# Mutating a nanobody against a probable Fe(2+)-trafficking protein

Target, a probable Fe(2+)-trafficking protein from Psittacicella: MTRMVFCQYLNKEAPGLPAQFYPGEIGKRIFENISAEAWAIWLKKQTMLVNEHHYNLMNLEHRKILEQAMVDFLFNGKDVTVKGYVAPEKEEQEQEQGEGRFKAL

Starting nanobody, numbered sequentially along its chain: QVQLVESGGGLVQAGGSLRLSCAASGRTSSIDYMGWFRQAPGKERESVAAINLRLGLLHYADSVKGRFTISRDNSKNTVYLQMNSLKPEDTAVYYCAALSVEEGGTVSLKFYWGQGTQVTVSS

Modelled complex:
């Protein structure tokens, strides 16, 4: 009894995951939209990325980079190759980050 | 090919703690992920926590962050779920699951489920 999804990575109907293994809303998105085959391919790439870039998985920023790489690979059409993958930079952002005039408390 | 056996469930008062164990046997070297799911009566099964065994990378549902901790022993054949500050809403059957990536000629996934252990949190 194989659950079928339209896999956004493969762009076709394919067998999905039998359950939402990755917790949270991103995991729900994967469960609903990503095939078992695509997830397996991502798991191999994740391991290669960690090994090539020597990510420290106790580091929150490295975990965020890996999560973003997953989203880019599965959903955003990015080729997340082991060599040459450059984490998205925070090019927009730090100017507004912590210094917006917060109402007093 | 892989068997999962959960233990550690039971009845506990709100605010208490339990530690679940999941022992894997069989072809355990092929397991890439292990995790915990739960299913309350009348609700869908939901993912609670997962660990990438190759990397040690951990993931949690928002509803349990800060209260539950998934961990493994050094053999990587057993994972644990330490559940602290338990609430009545945590009452469910808790299932251990494992996922392996099979590379026989094409890449495919195999899923394995335990039979579940009941956790009941009284108010």
């Amino acid at each position: 009894m194989t659950r079928m999804v339209f896999c956004q990575y493969l762009n076709k109907e394919a067998p999905g995951l039998p359950a939402q293994f990755y917790p949270g809303e991103i995991g729900k998105r994967i469960f609903e939209n990503i095939s078992a085959e695509a997830w397996a391919i991502w798991l191999k790439k994740q391991t290669m990325l960690v090994n090539e870039h020597h990510y420290n998985l106790m580091n929150l920023e490295h975990r965020k980079i890996l999560e973003q790489a997953m989203v880019d690979f599965l959903f955003n059409g990015k080729d997340v190759t082991v060599k040459g993958y450059v984490a998205p930079e925070k090019e927009e952002q730090e100017q507004e980050q912590g210094e917006g005039r917060f109402k007093a408390l | 090919q892989v068997q999962l056996v959960e233990s550690g469930g039971g009845l506990v008062q709100a605010g208490g703690s339990l530690r679940l164990s999941c022992a894997a046997s069989g072809r355990t070297s092929s397991i890439d992920y292990m995790g915990w799911f739960r299913q309350a009566p009348g609700k869908e099964r939901e993912s609670v926590a997962a660990i990438n065994l190759r990397l040690g990378l951990l993931h949690y549902a928002d509803s349990v962050k800060g209260r539950f901790t998934i961990s493994r022993d050094n053999s990587k054949n057993t994972v644990y779920l330490q559940m602290n500050s338990l609430k009545p809403e945590d009452t469910a059957v808790y299932y251990c699951a494992a996922l392996s990536v099979e590379e026989g000629g094409t890449v495919s996934l195999k899923f394995y489920w335990g039979q579940g252990t009941q956790v009941t949190v009284s108010s």

All structures and outcomes here are computed predictions, untested by experiment.

## 1. A98D, E103Q, L109M

In the binder's CDR3, Ala98 had no steady contact, Glu103 formed a salt bridge with target Lys44, and Leu109 lay against target Ala36, Trp39 and Ala40. With these mutations, predicted affinity fell sharply. No reliable pose emerged. Neutralizing Glu103 or placing a charge at 98 may have hurt, but the effects could not be separated.

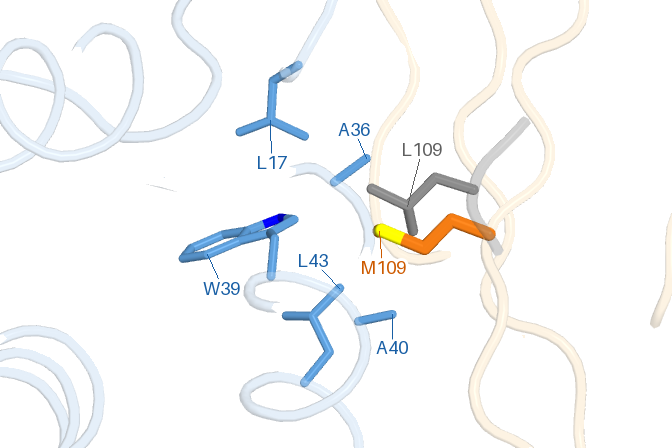
L109M beside target Ala36, Trp39 and Ala40, with the old side chain gray, the new one orange and target residues blue. Dashes in these pictures mark polar contacts in a single prediction; the discussion ignores those that don't recur across predictions.

## 2. Y33D, A98V

Tyr33, in the binder's CDR1, rested on target Phe21 and Leu43, while Ala98 made no lasting contact. This candidate was predicted to underperform the parent sequence badly. It could not be placed confidently, perhaps because aspartate put a charge where a ring had covered hydrophobic surface.

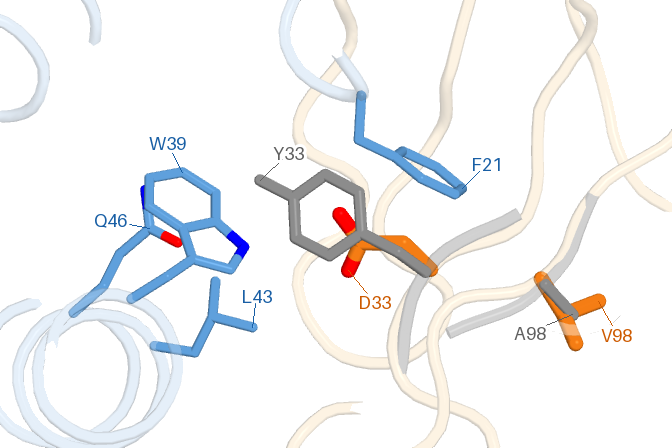
Y33D and A98V laid onto the earlier pose, near target Phe21, Trp39 and Leu43.

## 3. Y33M, M34Y, A98L

Binder Tyr33 covered target Phe21 and Leu43, Met34 grazed Phe21, and Ala98 was out of contact. Modelled binding was worse than the parent's. Met33 retained only Phe21, and neither Tyr34 nor Leu98 engaged the target. The pose shifted, costing framework Ser47 its hydrogen bonds to the target backbone. Methionine may have been a partial substitute for the ring.

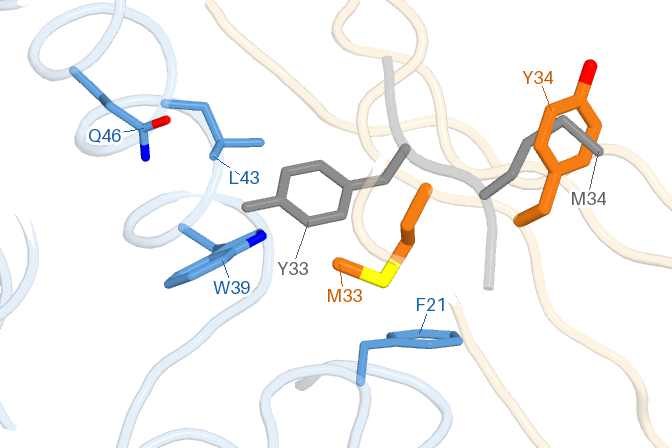
Y33M and M34Y near target Phe21, Trp39 and Leu43.

## 4. G35I, V107P

The binder's Gly35 (CDR1) hardly reached target Phe21, and Val107 (CDR3) sat on target Ala40. Predicted binding came out stronger, making this the parent sequence. In a shifted pose, Ile35 packed against Phe21, and Pro107 touched both Ala40 and Ile41. Isoleucine plausibly filled space beside the ring, while proline may have stiffened the loop.

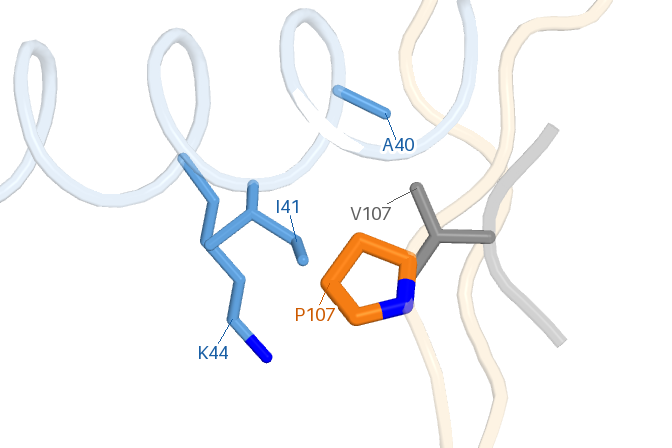
V107P beside target Ala40, Ile41 and Lys44.

## 5. Y33R, L57G, V101K

Binder Tyr33 now touched target Phe21, Trp39 and Leu43. Binder Leu57 (CDR2) met target Tyr22 and Pro23, and Val101 (CDR3) met target Ala40 and Leu43. On this prediction, the mutations would make binding much weaker. No dependable pose remained, probably because charges and a glycine had replaced hydrophobic packing.

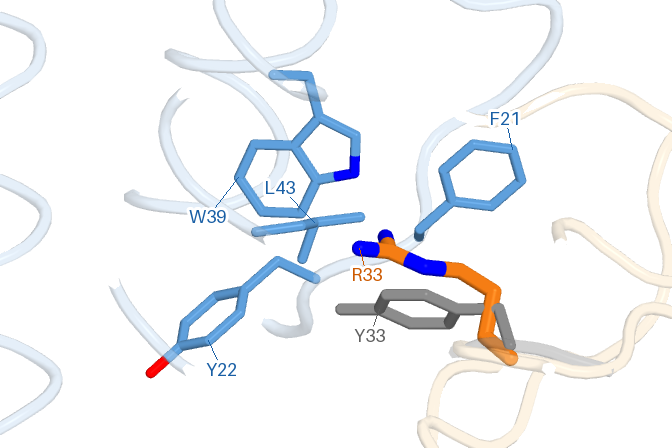
Y33R laid onto the earlier pose, near target Phe21, Trp39 and Leu43.

## 6. R54H, L55V

In CDR2, binder Arg54 brushed target Thr47 and Leu57, and Leu55 leaned on target Gln46 and Leu57. Predicted affinity held roughly steady, and the parent was kept. The pose moved, with His54 skimming Thr47 and Val55 contacting target Thr47, Val50 and Leu57. This patch apparently accepted a smaller aliphatic side chain.

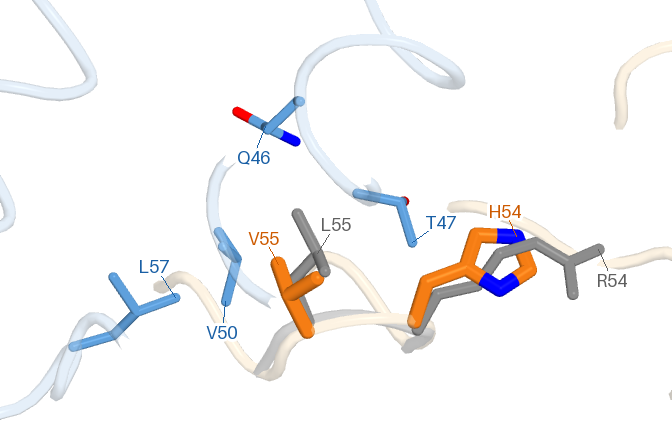
L55V and R54H near target Thr47, Val50 and Leu57, with the old binder laid onto the new pose.

## 7. I35F, L99S, V101A

Binder Ile35 and Leu99 (CDR3) both pressed on target Phe21, and Val101 on target Ala40 and Leu43. The candidate fell far behind the parent sequence in prediction. Its placement was uncertain. Phenylalanine may have crowded Phe21, while serine and alanine offered less hydrophobic surface.

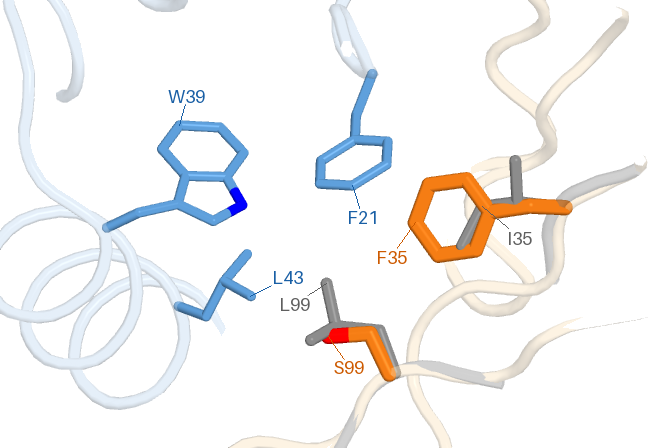
I35F and L99S laid onto the earlier pose, near target Phe21, Trp39 and Leu43.

## 8. L55R, L58P

Binder Leu55 contacted target Gln46 and Leu57, while Leu58, also in CDR2, only grazed target Pro23. Computed binding was far worse than the parent's. The model found no convincing pose. Arginine may have suited the nonpolar patch poorly, or proline may have distorted the backbone.

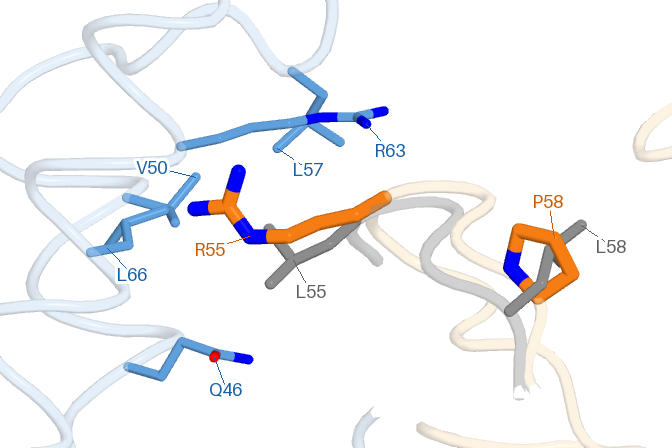
L55R and L58P laid onto the earlier pose, near target Gln46, Val50 and Leu57.

## 9. R54K, S100T, E102Q

Binder Arg54 lightly touched target Thr47 and Leu57; Ser100 and Glu102 in CDR3 had no steady partners. Binding came out stronger in the prediction, and all three mutations were carried forward. Lys54 hydrogen-bonded to Thr47, and binder His59 gained contact with target Phe21. The new bond may have helped, although Thr100 and Gln102, still out of contact, could have acted through loop shape.

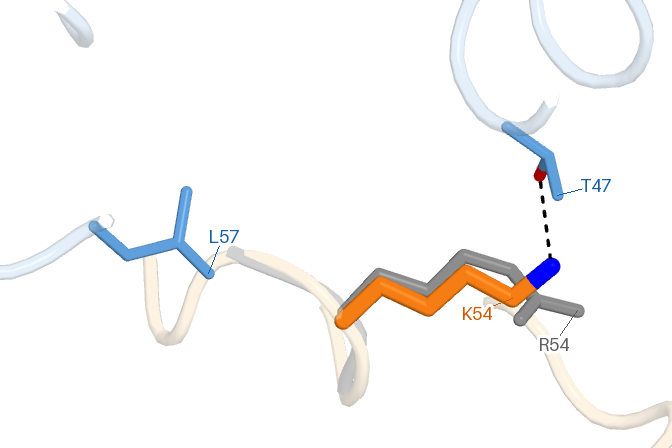
R54K beside target Thr47 and Leu57.

## 10. I35G, K54L, P107V

Binder Ile35 lay on target Phe21, Lys54 bonded to target Thr47, and Pro107 met target Ala40 and Ile41. These mutations, two of them reversions, were expected to weaken binding. Gly35 lost Phe21, Leu54 traded its hydrogen bond for target Val50 and Leu57, and Val107 kept proline's partners. This supported a role for Ile35 without isolating it.

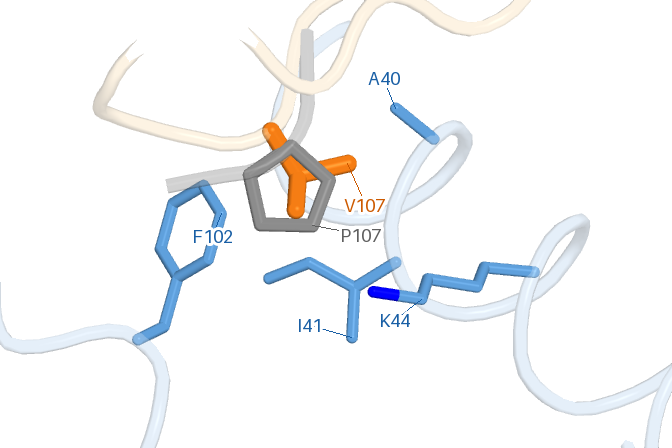
P107V beside target Ala40, Ile41 and Lys44.

## 11. M34T, V101I, T106P

Binder Met34 had no stable contact, Val101 touched target Ala40 and Leu43, and Thr106 (CDR3) touched target Glu37. Predicted affinity rose, and this candidate became the parent sequence. Ile101 reached Leu43 and target Lys44, Pro106 scarcely met Glu37, and Thr34 remained out of contact. As the pose shifted, binder Tyr33 gained a hydrogen bond to target Phe21's backbone, while Lys54 lost its bond. The gain may have come from an overall better fit.

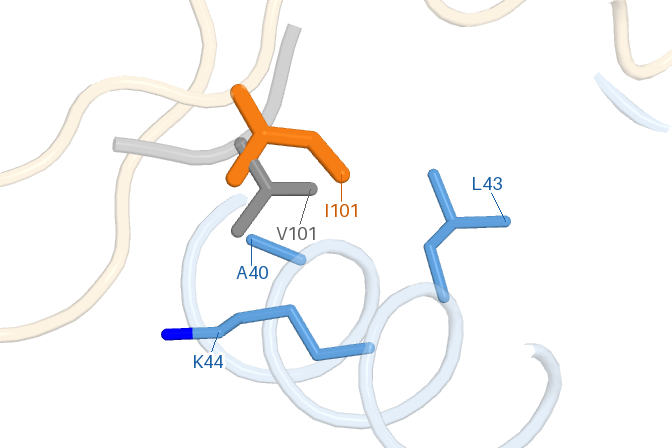
V101I beside target Ala40, Leu43 and Lys44.

## 12. Y33W, N52E, A97V

Binder Tyr33 bonded to target Phe21's backbone and packed against its ring and target Trp39. Asn52 (CDR2) hydrogen-bonded to target Gln46, and Ala97 (CDR3) touched Phe21. The candidate was predicted to trail the parent by a wide margin. Glu52 kept its bond, but Trp33 left Phe21 for target Tyr22, Trp39 and Leu43, and Val97 only brushed Phe21. Extra bulk seemingly spoiled the fit around that ring.

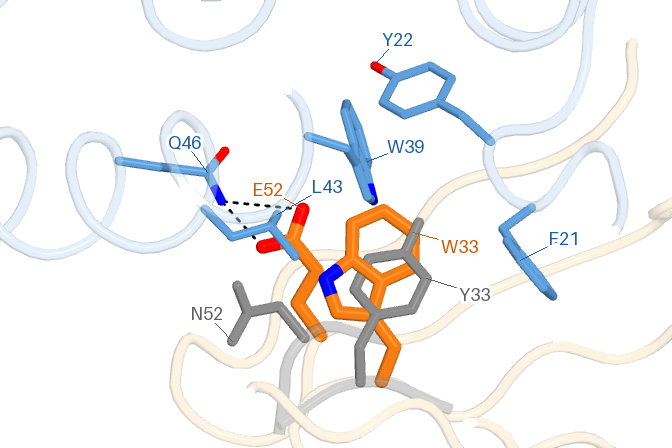
Y33W and N52E near target Phe21, Trp39 and Gln46.

## 13. I35R, A97S

Binder Ile35 and Ala97 both lay against target Phe21. Modelled binding was much poorer than the parent's. No trustworthy pose was found, plausibly because charged and polar groups would be costly to bury beside the ring.

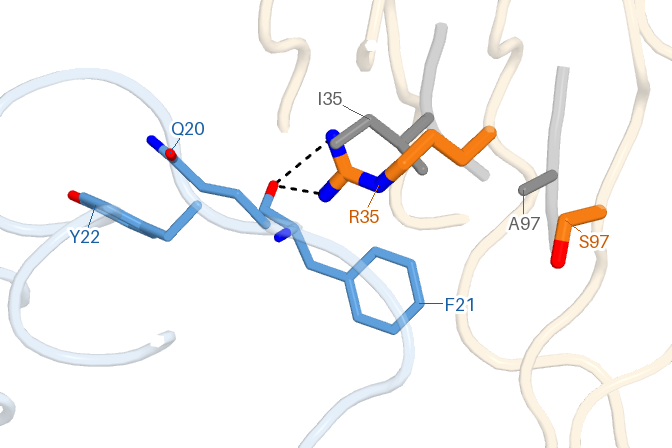
I35R and A97S near target Gln20, Phe21 and Tyr22.

## 14. Y33L, P107R

Binder Tyr33 held target Phe21 and Trp39, while Pro107 rested on target Ala40, Ile41 and Lys44. Predicted binding came out far weaker. Leu33 touched only target Leu43, and binder Phe37 and Ala97 also lost Phe21. Arg107 formed a salt bridge with target Glu37 but approached the like charge of target Lys12. The bridge apparently could not repay the lost packing.

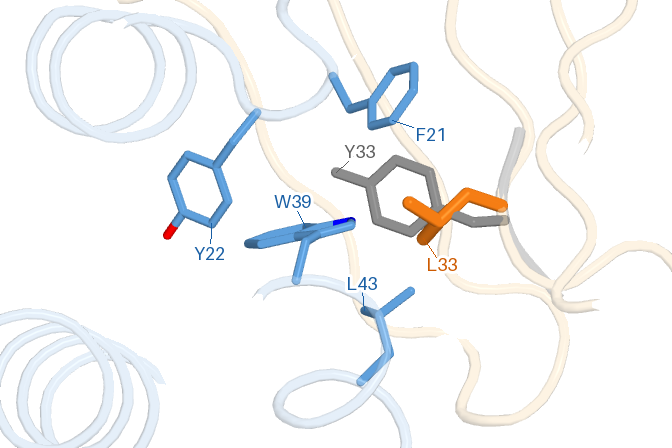
Y33L near target Phe21, Trp39 and Leu43.

## 15. L58Q, L109N, F111N

Binder Leu58 had no steady partner. In CDR3, Leu109 covered target Ala36, Trp39 and Ala40, and Phe111 covered target Leu17, Pro18 and Phe21. By this prediction, the mutations would greatly weaken binding. The complex could not be modelled confidently, likely because small polar asparagines could not cover these hydrophobic surfaces.

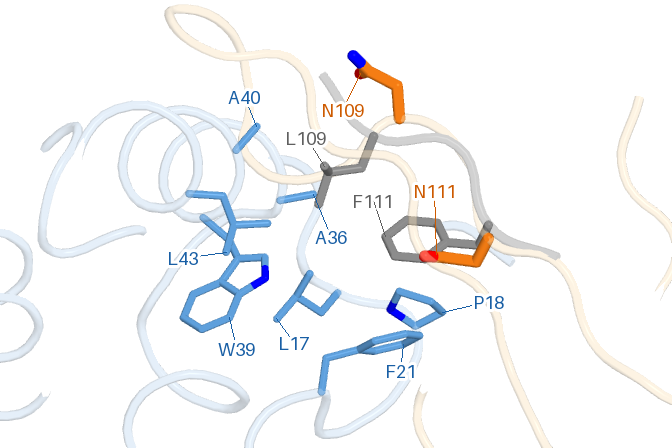
L109N and F111N laid onto the earlier pose, near target Leu17, Phe21 and Trp39.

## 16. Y33G, L55F, S108A

Binder Tyr33 engaged target Phe21 and Trp39, Leu55 met target Gln46, Thr47 and Val50, and Ser108 (CDR3) grazed target Ala40. Computed affinity dropped steeply. In a shifted pose, Gly33 lost contact and Ala108 stayed marginal. Phe55 reached target Gln46, Leu57 and Leu66, and made a backbone hydrogen bond with target Arg63. These gains probably could not offset the missing tyrosine.

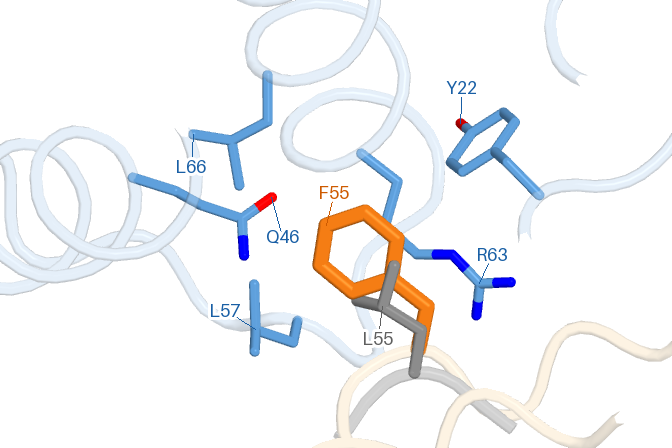
L55F near target Gln46, Leu57, Arg63 and Leu66, with the old binder laid onto the new pose.

## 17. Y33S, A50L, S108G

Binder Tyr33 sat against target Phe21 and Trp39, Ala50 (CDR2) skimmed Phe21 and target Pro23, and Ser108 skimmed target Ala40. The prediction placed this candidate far below the parent sequence. Leu50 reached Phe21, but Ser33 made no lasting contact and Gly108 hardly any. The pose moved, breaking binder Asn52's bond to target Gln46. Serine was presumably too short to replace tyrosine.

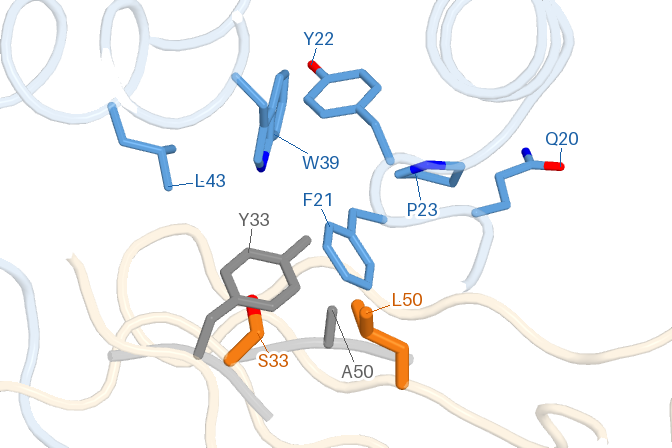
Y33S and A50L near target Phe21, Pro23 and Trp39.

## 18. N52T, L55S, A97Y

Binder Asn52 bonded to target Gln46, Leu55 contacted Gln46, Thr47 and Val50 on the same helix, and Ala97 touched target Phe21. Expected binding was far worse than the parent's. No credible pose resulted. Tyrosine may have overfilled alanine's space, while the CDR2 mutations may have loosened the hold on the helix.

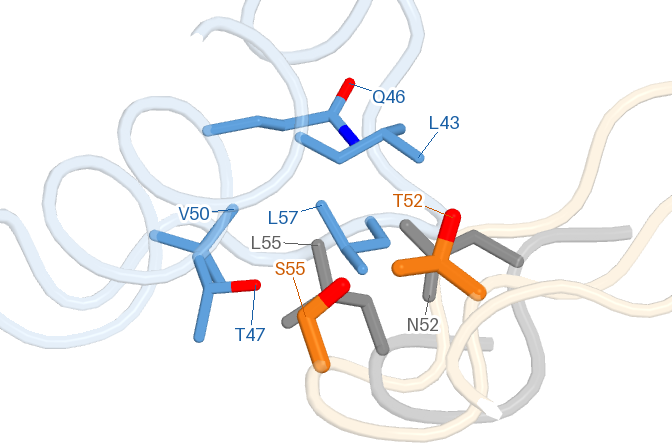
L55S and N52T near target Gln46, Thr47 and Val50.

## What this target wants from a binder

Candidate 11 was the best design, predicted to bind far better than the start. It carried M34T, G35I, R54K, S100T, V101I, E102Q, T106P and V107P.

Final sequence: QVQLVESGGGLVQAGGSLRLSCAASGRTSSIDYTIWFRQAPGKERESVAAINLKLGLLHYADSVKGRFTISRDNSKNTVYLQMNSLKPEDTAVYYCAALTIQEGGPPSLKFYWGQGTQVTVSS

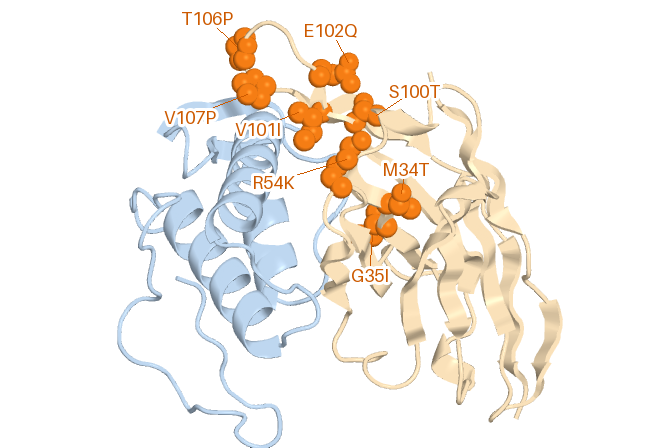
The final complex, with the target pale blue, the binder pale orange and side chains that differ from the start as orange spheres.

The predictions favored a close hydrophobic enclosure of target Phe21, built from binder Tyr33, Ile35, Phe37, Ala97, Leu99, Phe111 and Trp113. Tyrosine at 33 supplied both a ring and a hydrogen bond to the target backbone, and every candidate replacing it fared worse. The models also favored isoleucine at 35 and a small alanine at 97.

Along the target helix from Ala36 to Val50, the predictions favored nonpolar binder side chains: Leu109, Pro107, Ile101 and leucine or valine at 55. Polar contacts complemented these, pairing binder Glu103 with target Lys44, Asn52 with Gln46, Ser47 with the Gln20 backbone, and His59 with Tyr22.

Since mutations always came in groups, these preferences remain inferences. The predictions argued against putting charged or small polar residues on the hydrophobic patches, adding bulk at 97, and giving up packing around Phe21 for new contacts at the edge.